Scientist: The target is a bacterial protein with an AsnC-type helix-turn-helix domain, and the binder is a 68-residue minibinder.

Target: MKNFTPDAFDYAILDAVQADNKVPLRELAERVNLSTAAVQRRIRRLEDEGVITRNIAVIEPHRVGLPITIAVEVTMERTHIDELDAMRALLTAAPEVQQCYYVTGEADFVLIVLVETMEQYEALARRLFYDNRNVKTFKSMVTLDRVKVGLSVDLSERIPKSGNRFWAPNARPD

Starting binder: MTEAERYADEIERRLKEKLGDQVRVEQYKEGGYVVIDLINPKTGFVLPLLRADIENFDPASAFASNKR

Backbone model:
């Protein structure tokens, strides 16, 4: 919903659950100074309003046989909407593509790809790029280290600082 | 040894450490550039990886493109 705005309690809840979605409800309630019922209602509303979109496990790729991460920059021959929509669909459907961004600049798409072997990447590049007449060029960047990988968002400016932790002028404790 | 060549040597070392014998790492000079290609030793498939300008070295722009 476009008009929903999280309050300070909501942001504190979001910050806690993005770090550990298995934090016990009672512990979370104590941290944010709400009843467990109020926290549960707020979490449901955050989900219903689309602020929390999914609850997922984060998997370490090398521990599950996917040790190779490749960043790819793709430049298209043409940028008409039909060609871009077709490429978006192709990239969305490719299970090896973990992330895909349509970007400004010289490249049109930036991808994060996870594969087991370089032979698997070769097959993927043939399928997505070499066999695709609308792809002009692509750059492959084999990652040497996954220095920082995550989906967290910084909520620190939306949560009251120390010394005024319980202040929430527009919040309604439930 | 130029800055580009030192950079390419370090990249090659780290690629061999990460990829082992899955690829052959070929480093060579071509047209004022230091180049690294990854080669599938069984098929001969070439993945261009690095192309570093020796005289105007900039690590941010040293990656190679695959042409269609």
């Amino acid at each position: 919903m476009k008009n929903f705005t999280p309050d300070a309690f909501d942001y504190a809840i979001l910050d806690a659950v993005q770090a550990d979605n298995k934090v016990p409800l009672r512990e979370l309630a104590e941290r944010v100074n709400l009843s467990t019922a109020a926290v549960q209602r707020r979490i449901r509303r955050l989900e219903d309003e689309g602020v929390i979109t999914r609850n997922i496990a984060v998997i370490e790729p090398h521990r599950v046989g996917l040790p190779i991460t490749i960043a790819v920059e793709v430049t298209m021959e043409r940028t008409h909407i039909d060609e871009l929509d077709a490429m978006r669909a192709l990239l969305t459907a490719a299970p090896e593509v973990q992330q895909c961004y349509y970007v400004t600049g010289e490249a049109d798409f930036v991808l994060i790809v996870l594969v087991e072997t370089m032979e698997q990447y070769e097959a993927l590049a043939r399928r997505l790029f070499y066999d695709n007449r609308n792809v002009k060029t692509f750059k492959s960047m084999v990652t040497l280290d996954r220095v920082k990988v995550g989906l967290s968002v910084d909520l620190s400016e939306r949560i009251p600082k120390s010394g005024n932790r319980f202040w929430a002028p527009n919040a309604r404790p439930d | 040894m130029t800055e580009a060549e030192r950079y390419a040597d370090e990249i090659e070392r780290r690629l061999k450490e990460k990829l082992g014998d899955q690829v052959r790492v070929e480093q060579y000079k071509e047209g004022g550039y230091v180049v690294i290609d990854l080669i599938n030793p069984k098929t001969g498939f070439v993945l261009p990886l690095l192309r570093a300008d020796i005289e105007n070295f900039d690590p941010a722009s040293a990656f190679a493109s695959n042409k269609r």

Where do they meet?

Colleague: The target offers a helical face from M118 to Y130, a strand from K136 to V142, and nearby residues such as I68 and L144. The binder covers these with its first helix, its sheet and adjoining loops. All the structures and outcomes here are computed, not measured.

Scientist: How does the binder fare with Q22->Y/R68->K?

Colleague: It ranks lower than the start. The binder's loop residue Q22 hydrogen-bonds to the backbone of target M118, while its terminal R68 bonds to the backbones of target Y130 and K136. The variant has no reliable pose, so I can only suspect that those bonds suffer.

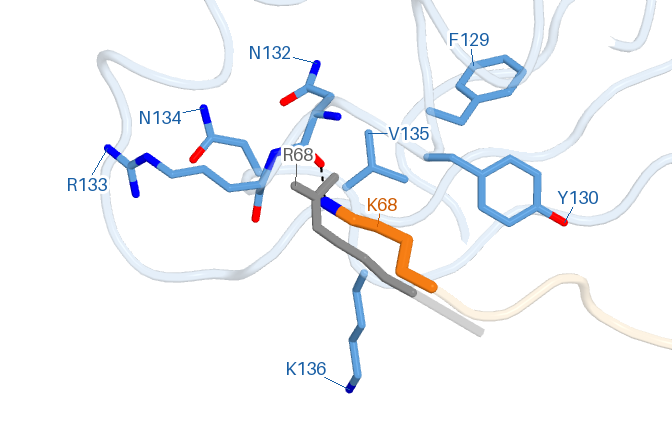
R68->K beside target Y130, V135 and K136, with the old side chain gray, the new one orange and the target's residues blue. Here and below, any dashes link polar atoms that lie close in one sampled model; the discussion ignores those that don't recur across predictions.

Scientist: What about S65->D/K67->R, in the binder's last strand?

Colleague: Predicted binding is about the same. D65 adds a salt bridge to target K139, R67 only grazes target T137, and binder N66 loses its hydrogen bond to target Y130. The gain and loss may cancel.

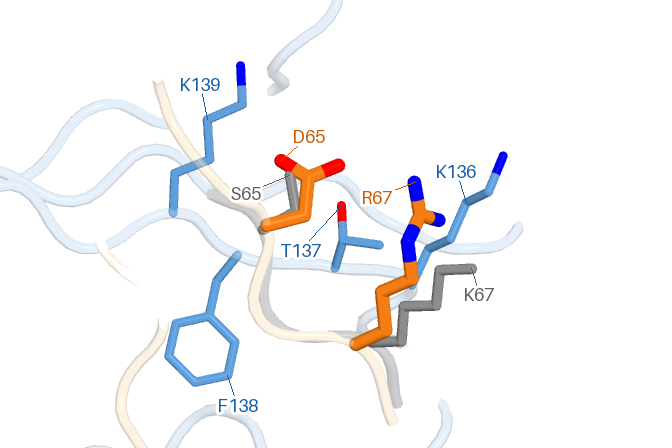
S65->D/K67->R alongside target K136, T137, F138 and K139.

Scientist: And K18->S/Q22->W?

Colleague: That is expected to be a weaker binder. K18, in the binder's first helix, bonds to the backbone of target P67 and lies against T143 and L144. Serine probably cannot reach that far, and tryptophan lacks glutamine's amide, but the modelled placement is too uncertain to tell.

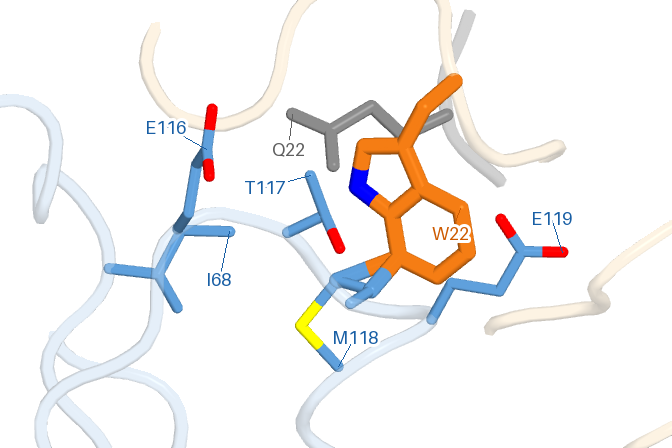
Q22->W near target I68, T117 and M118.

Scientist: What does N66->L/K67->S do?

Colleague: The ranking is essentially unchanged. L66 gives up the hydrogen bond to target Y130 but keeps both packing and backbone pairing with F138. S67 brushes the target as lightly as lysine does, and binder R68 gains contact with target V135. The backbone pairing may matter more than these side chains.

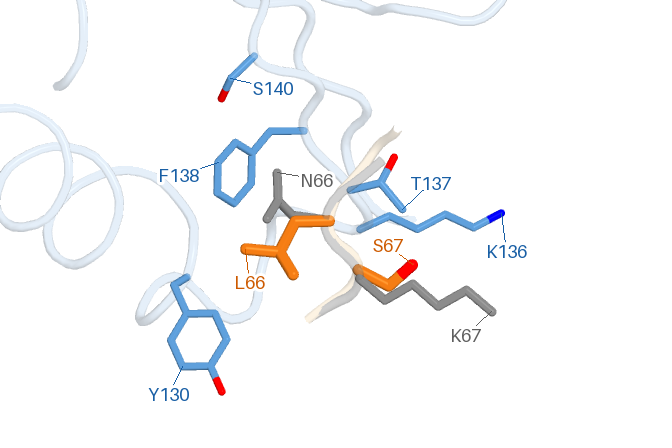
N66->L/K67->S with target Y130, T137 and F138.

Scientist: Next is L19->W/N66->Y.

Colleague: It is predicted to bind worse. The binder's helical L19 nestles against target I68 and M118, and N66 against F138. Either large ring could crowd its neighbors, though no trustworthy pose emerges to show it.

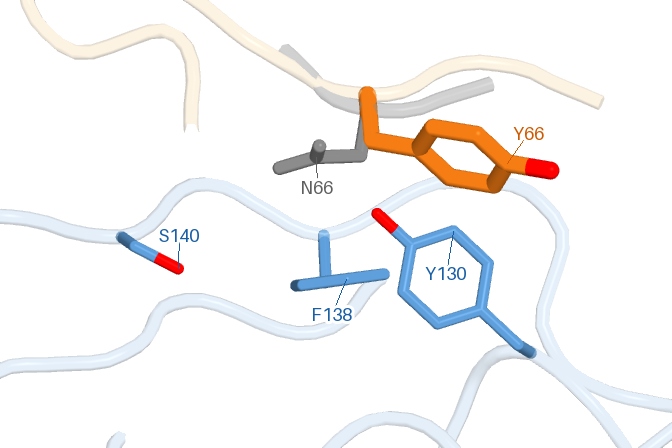
N66->Y near target Y130, F138 and S140.

Scientist: How about L38->E/S65->A?

Colleague: Predicted binding is weaker, and the binding geometry is unresolved. L38, in the binder's second strand, lightly touches target M118 and V142, while S65 rests against K139. A charge beside those hydrophobic residues could be costly, or could disturb the binder's fold.

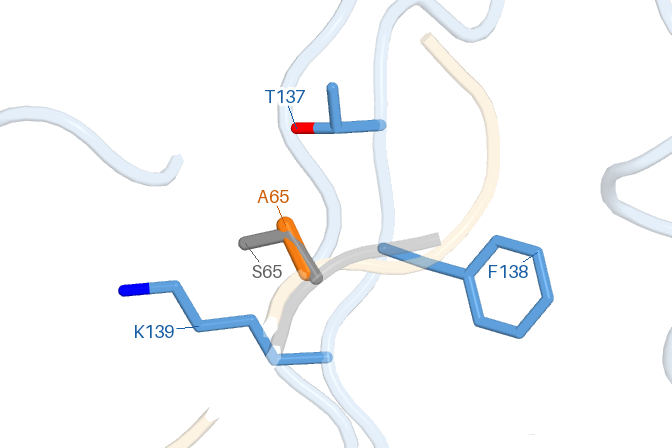
S65->A beside target T137, F138 and K139.

Scientist: What happens with Q22->F/L49->Y?

Colleague: It ranks far lower, with no dependable pose. Phenylalanine cannot make Q22's side-chain hydrogen bond, and tyrosine may be too large where L49, in the binder's third strand, meets target S140 and V142. I cannot separate their effects.

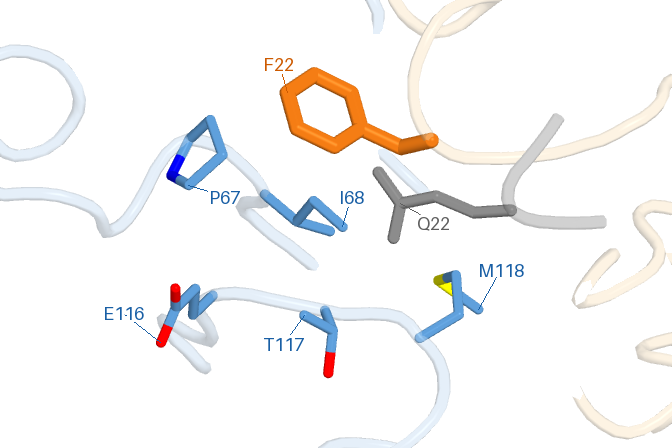
Q22->F near target P67, T117 and M118.

Scientist: And L19->F/F45->N?

Colleague: This is expected to be a much weaker binder. F45, in the binder's third strand, spreads across target E122, R126 and Y130, and asparagine offers far less surface. Position 19 again receives a ring that may not fit. Both explanations are guesses, because the model cannot place this variant confidently.

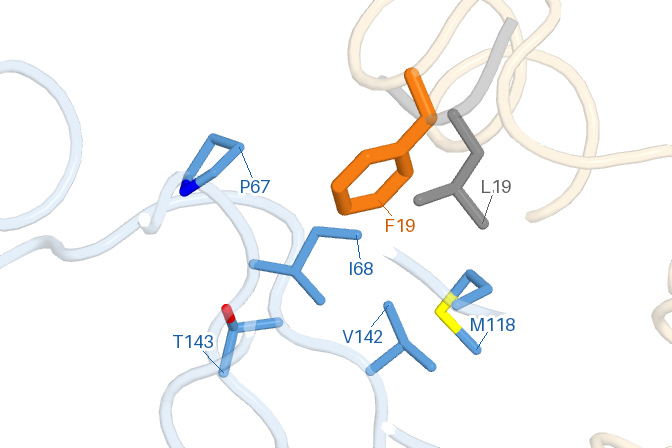
L19->F among target I68, M118 and V142.

Scientist: What of Q22->Y/L47->F?

Colleague: It is predicted to bind more weakly, again without a clear pose. Binder L47 sits between the target's helix and strand, touching Y121 and S140, where a ring might be cramped. Still, every variant with an aromatic residue at 22 ranks lower, so that mutation could suffice.

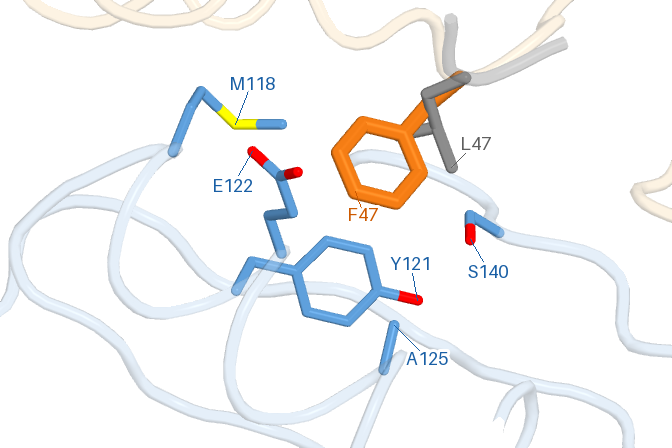
L47->F near target M118, Y121 and S140.

Scientist: How does T43->S/P48->H compare?

Colleague: It ranks higher and becomes the current lead. In a binder loop, T43 hardly reaches target E122, whereas S43 hydrogen-bonds to it. Perhaps dropping the methyl frees the hydroxyl to turn. Position 48 has no lasting target contact either way, though replacing proline could alter its strand. Binder L47 also gains target F138 and K67 bonds to the backbone of target F129, while N66 loses its bond to Y130. Both mutations carry forward, with neither isolated as the cause.

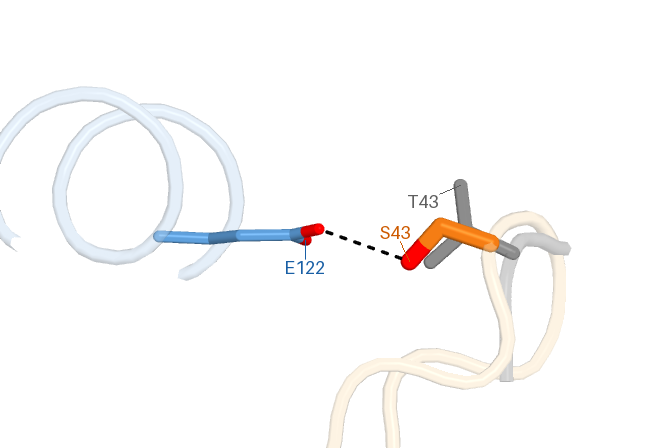
T43->S next to target E122.

Scientist: From that lead, what does R14->K/S43->F give?

Colleague: Predicted binding is much weaker. In the binder's helix, K14 touches target L144 just as arginine does. F43 lies against target M118, E119 and E122 but cannot keep serine's hydrogen bond. Binder K18 also loses target T143, and Q22 loses T117, so the ring may be nudging the binder out of place.

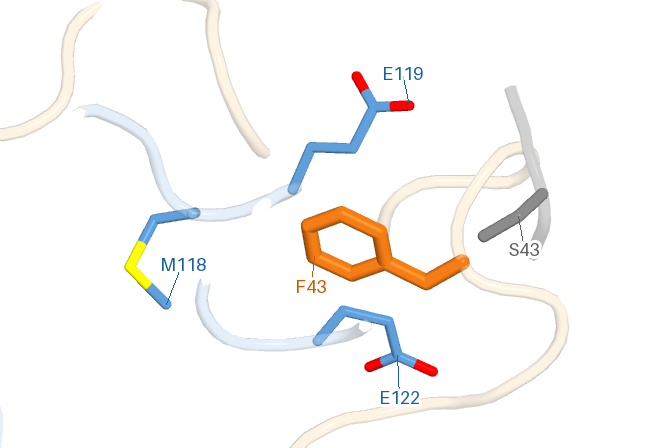
S43->F with target M118, E119 and E122.

Scientist: And R14->M/S43->Y?

Colleague: It is predicted to bind far worse. M14 retains target L144, but Y43 merely skims E119 and E122, without the hydrogen bond. Binder K18, F45 and L47 lose target T143, R126 and F138, respectively. Together, the two aromatic variants suggest that position 43 needs something small and polar.

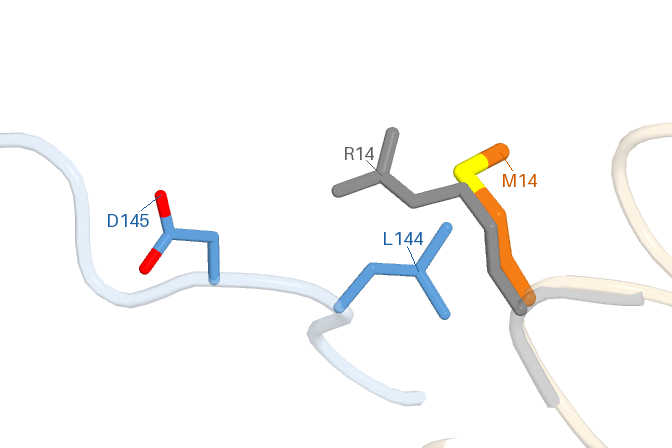
R14->M beside target L144 and D145.

Scientist: What if it is R14->M/F45->Y?

Colleague: That ranks lower than the current lead. M14 again keeps target L144. Y45 holds E122 and Y130 but loses R126, and binder L47 loses target F138. The added hydroxyl may shift the ring, although removing arginine's charge near target D145 could also contribute.

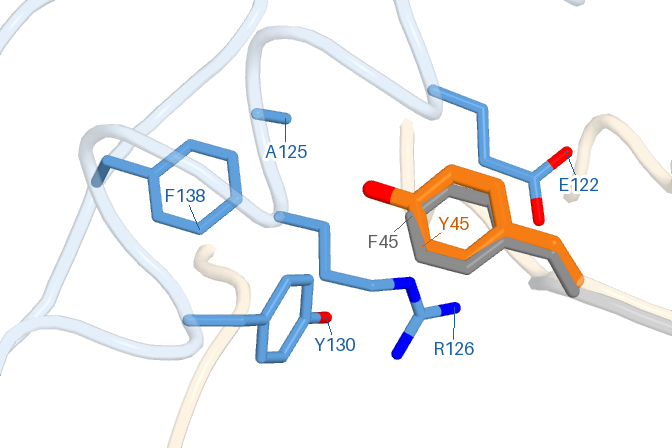
F45->Y against target E122, R126 and Y130.

Scientist: How about N40->F/R68->V?

Colleague: It is predicted to bind more tightly and takes over as the current lead. In the binder's second strand, F40 trades asparagine's hydrogen bond to target E122 for packing against M118 and E122. R68 scarcely touches the target in the previous lead, but V68 settles among F129, Y130, V135, K136 and F138, and pairs with K136's backbone. Both mutations plausibly help by covering nonpolar surface.

Elsewhere, binder K42 gains a salt bridge to target E119, Q22 packs against M118, and S65 against K139. Binder K67 loses target F129 and Y130, and F45 loses R126, so that last contact is apparently not essential.

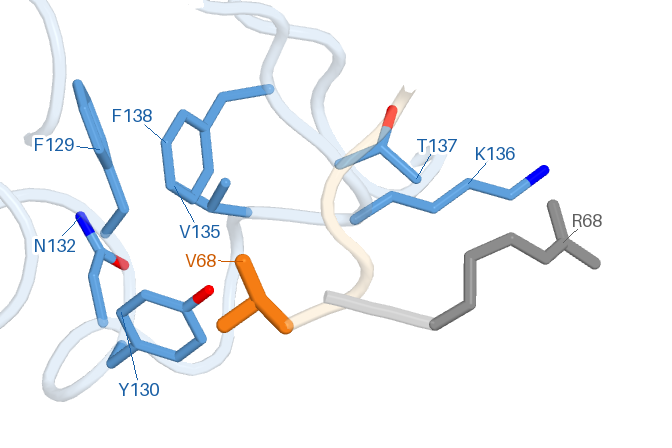
R68->V among target F129, Y130, V135, K136 and F138, with the old binder laid onto the new pose.

Scientist: What comes of V35->D/K67->I?

Colleague: Predicted binding is weaker. Binder I67 makes firmer contact with target T137 than lysine does, and position 35 stays clear of the target, so the contacts do not explain it. Aspartate favors strands much less than valine and may unsettle the binder's sheet.

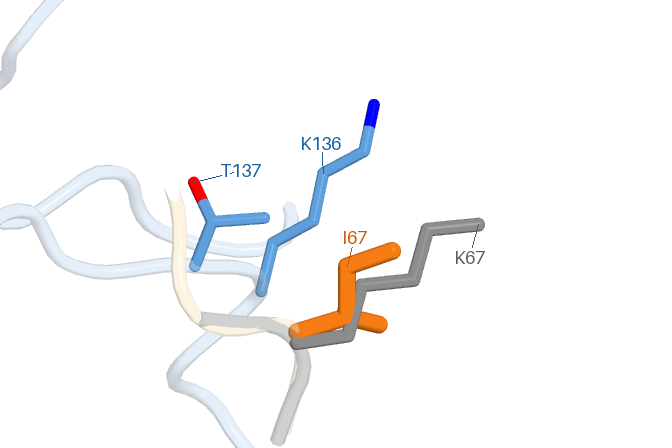
K67->I beside target K136 and T137.

Scientist: And L47->I/D53->N?

Colleague: This is expected to be a stronger binder, so it is now the current lead. Binder I47 keeps target Y121 and F138 but releases S140, and position 53 has no persistent target contact before or after. Binder N66 regains its bond to target Y130 and loses one to F138's backbone, while L49 and F63 lose target S140 and M141. That offers no obvious explanation, though isoleucine's preference for strands might help.

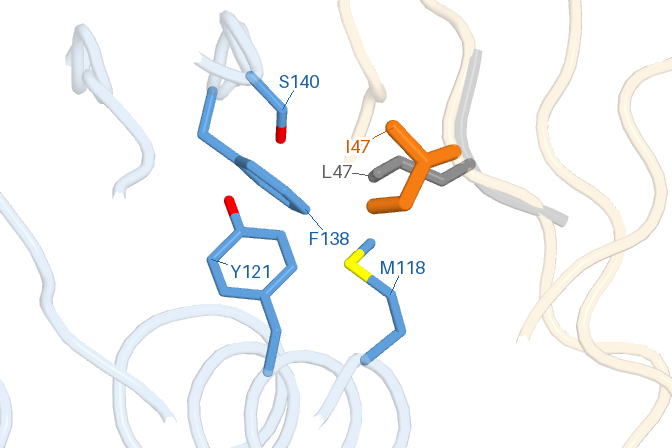
L47->I with target Y121, F138 and S140.

Scientist: What does L15->I/F45->L do?

Colleague: It ranks lower. In the binder's helix, I15 keeps leucine's contacts with target V142 and L144. L45 retains E122 and Y130 but not R126, which F45 touches again in the current lead. Binder I47 loses target Y121, while L49 and F63 pick up V142 and M141. Leucine may cover the target's helix less well than phenylalanine, or isoleucine may strain the binder's helix.

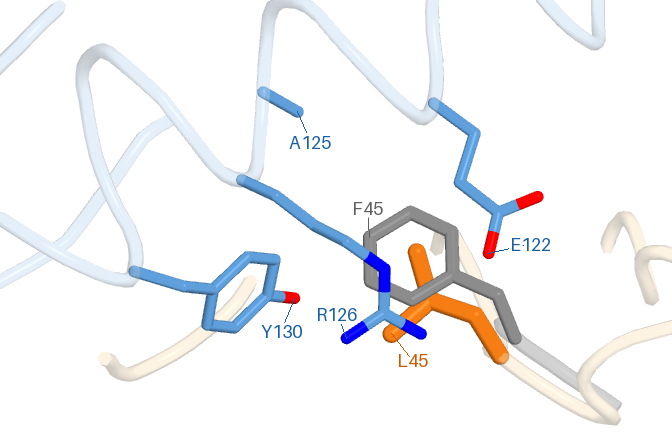
F45->L against target E122, R126 and Y130.

Scientist: Which design is best overall?

Colleague: The one carrying N40->F/T43->S/L47->I/P48->H/D53->N/R68->V. It ranks far higher than the start, and its predicted interface is confident.

Final binder: MTEAERYADEIERRLKEKLGDQVRVEQYKEGGYVVIDLIFPKSGFVIHLLRANIENFDPASAFASNKV

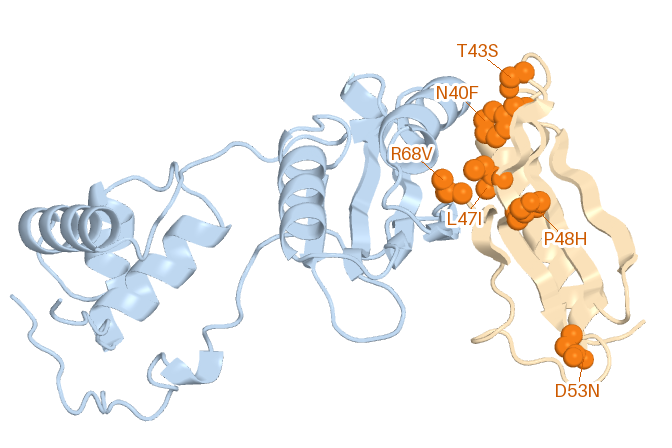
The whole final complex, with the target pale blue, the binder pale orange and side chains that differ from the start as orange spheres.

Scientist: So what does this target want from a binder?

Colleague: The predictions favor well-fitted hydrophobic side chains. Binder F40, F45 and I47 cover the target's helical face, V68 fills the patch around target F129 and V135, and L15 and L19 meet target I68, M118, V142 and L144. Backbone pairing from binder positions 66 and 68 to target F138 and K136 extends the interface along the strand.

Around that, they favor polar partners: binder K18 and Q22 for the target's backbone, K42 for target E119, and a small hydroxyl at 43 for E122. Binder positions 65 to 67 tolerate some substitutions.

They disfavor aromatic residues at binder positions 19, 22 and 43, and possibly 47 and 66, as well as replacing F45 or putting acidic residues at 35 and 38. Since every variant pairs two mutations, each of these preferences remains an inference.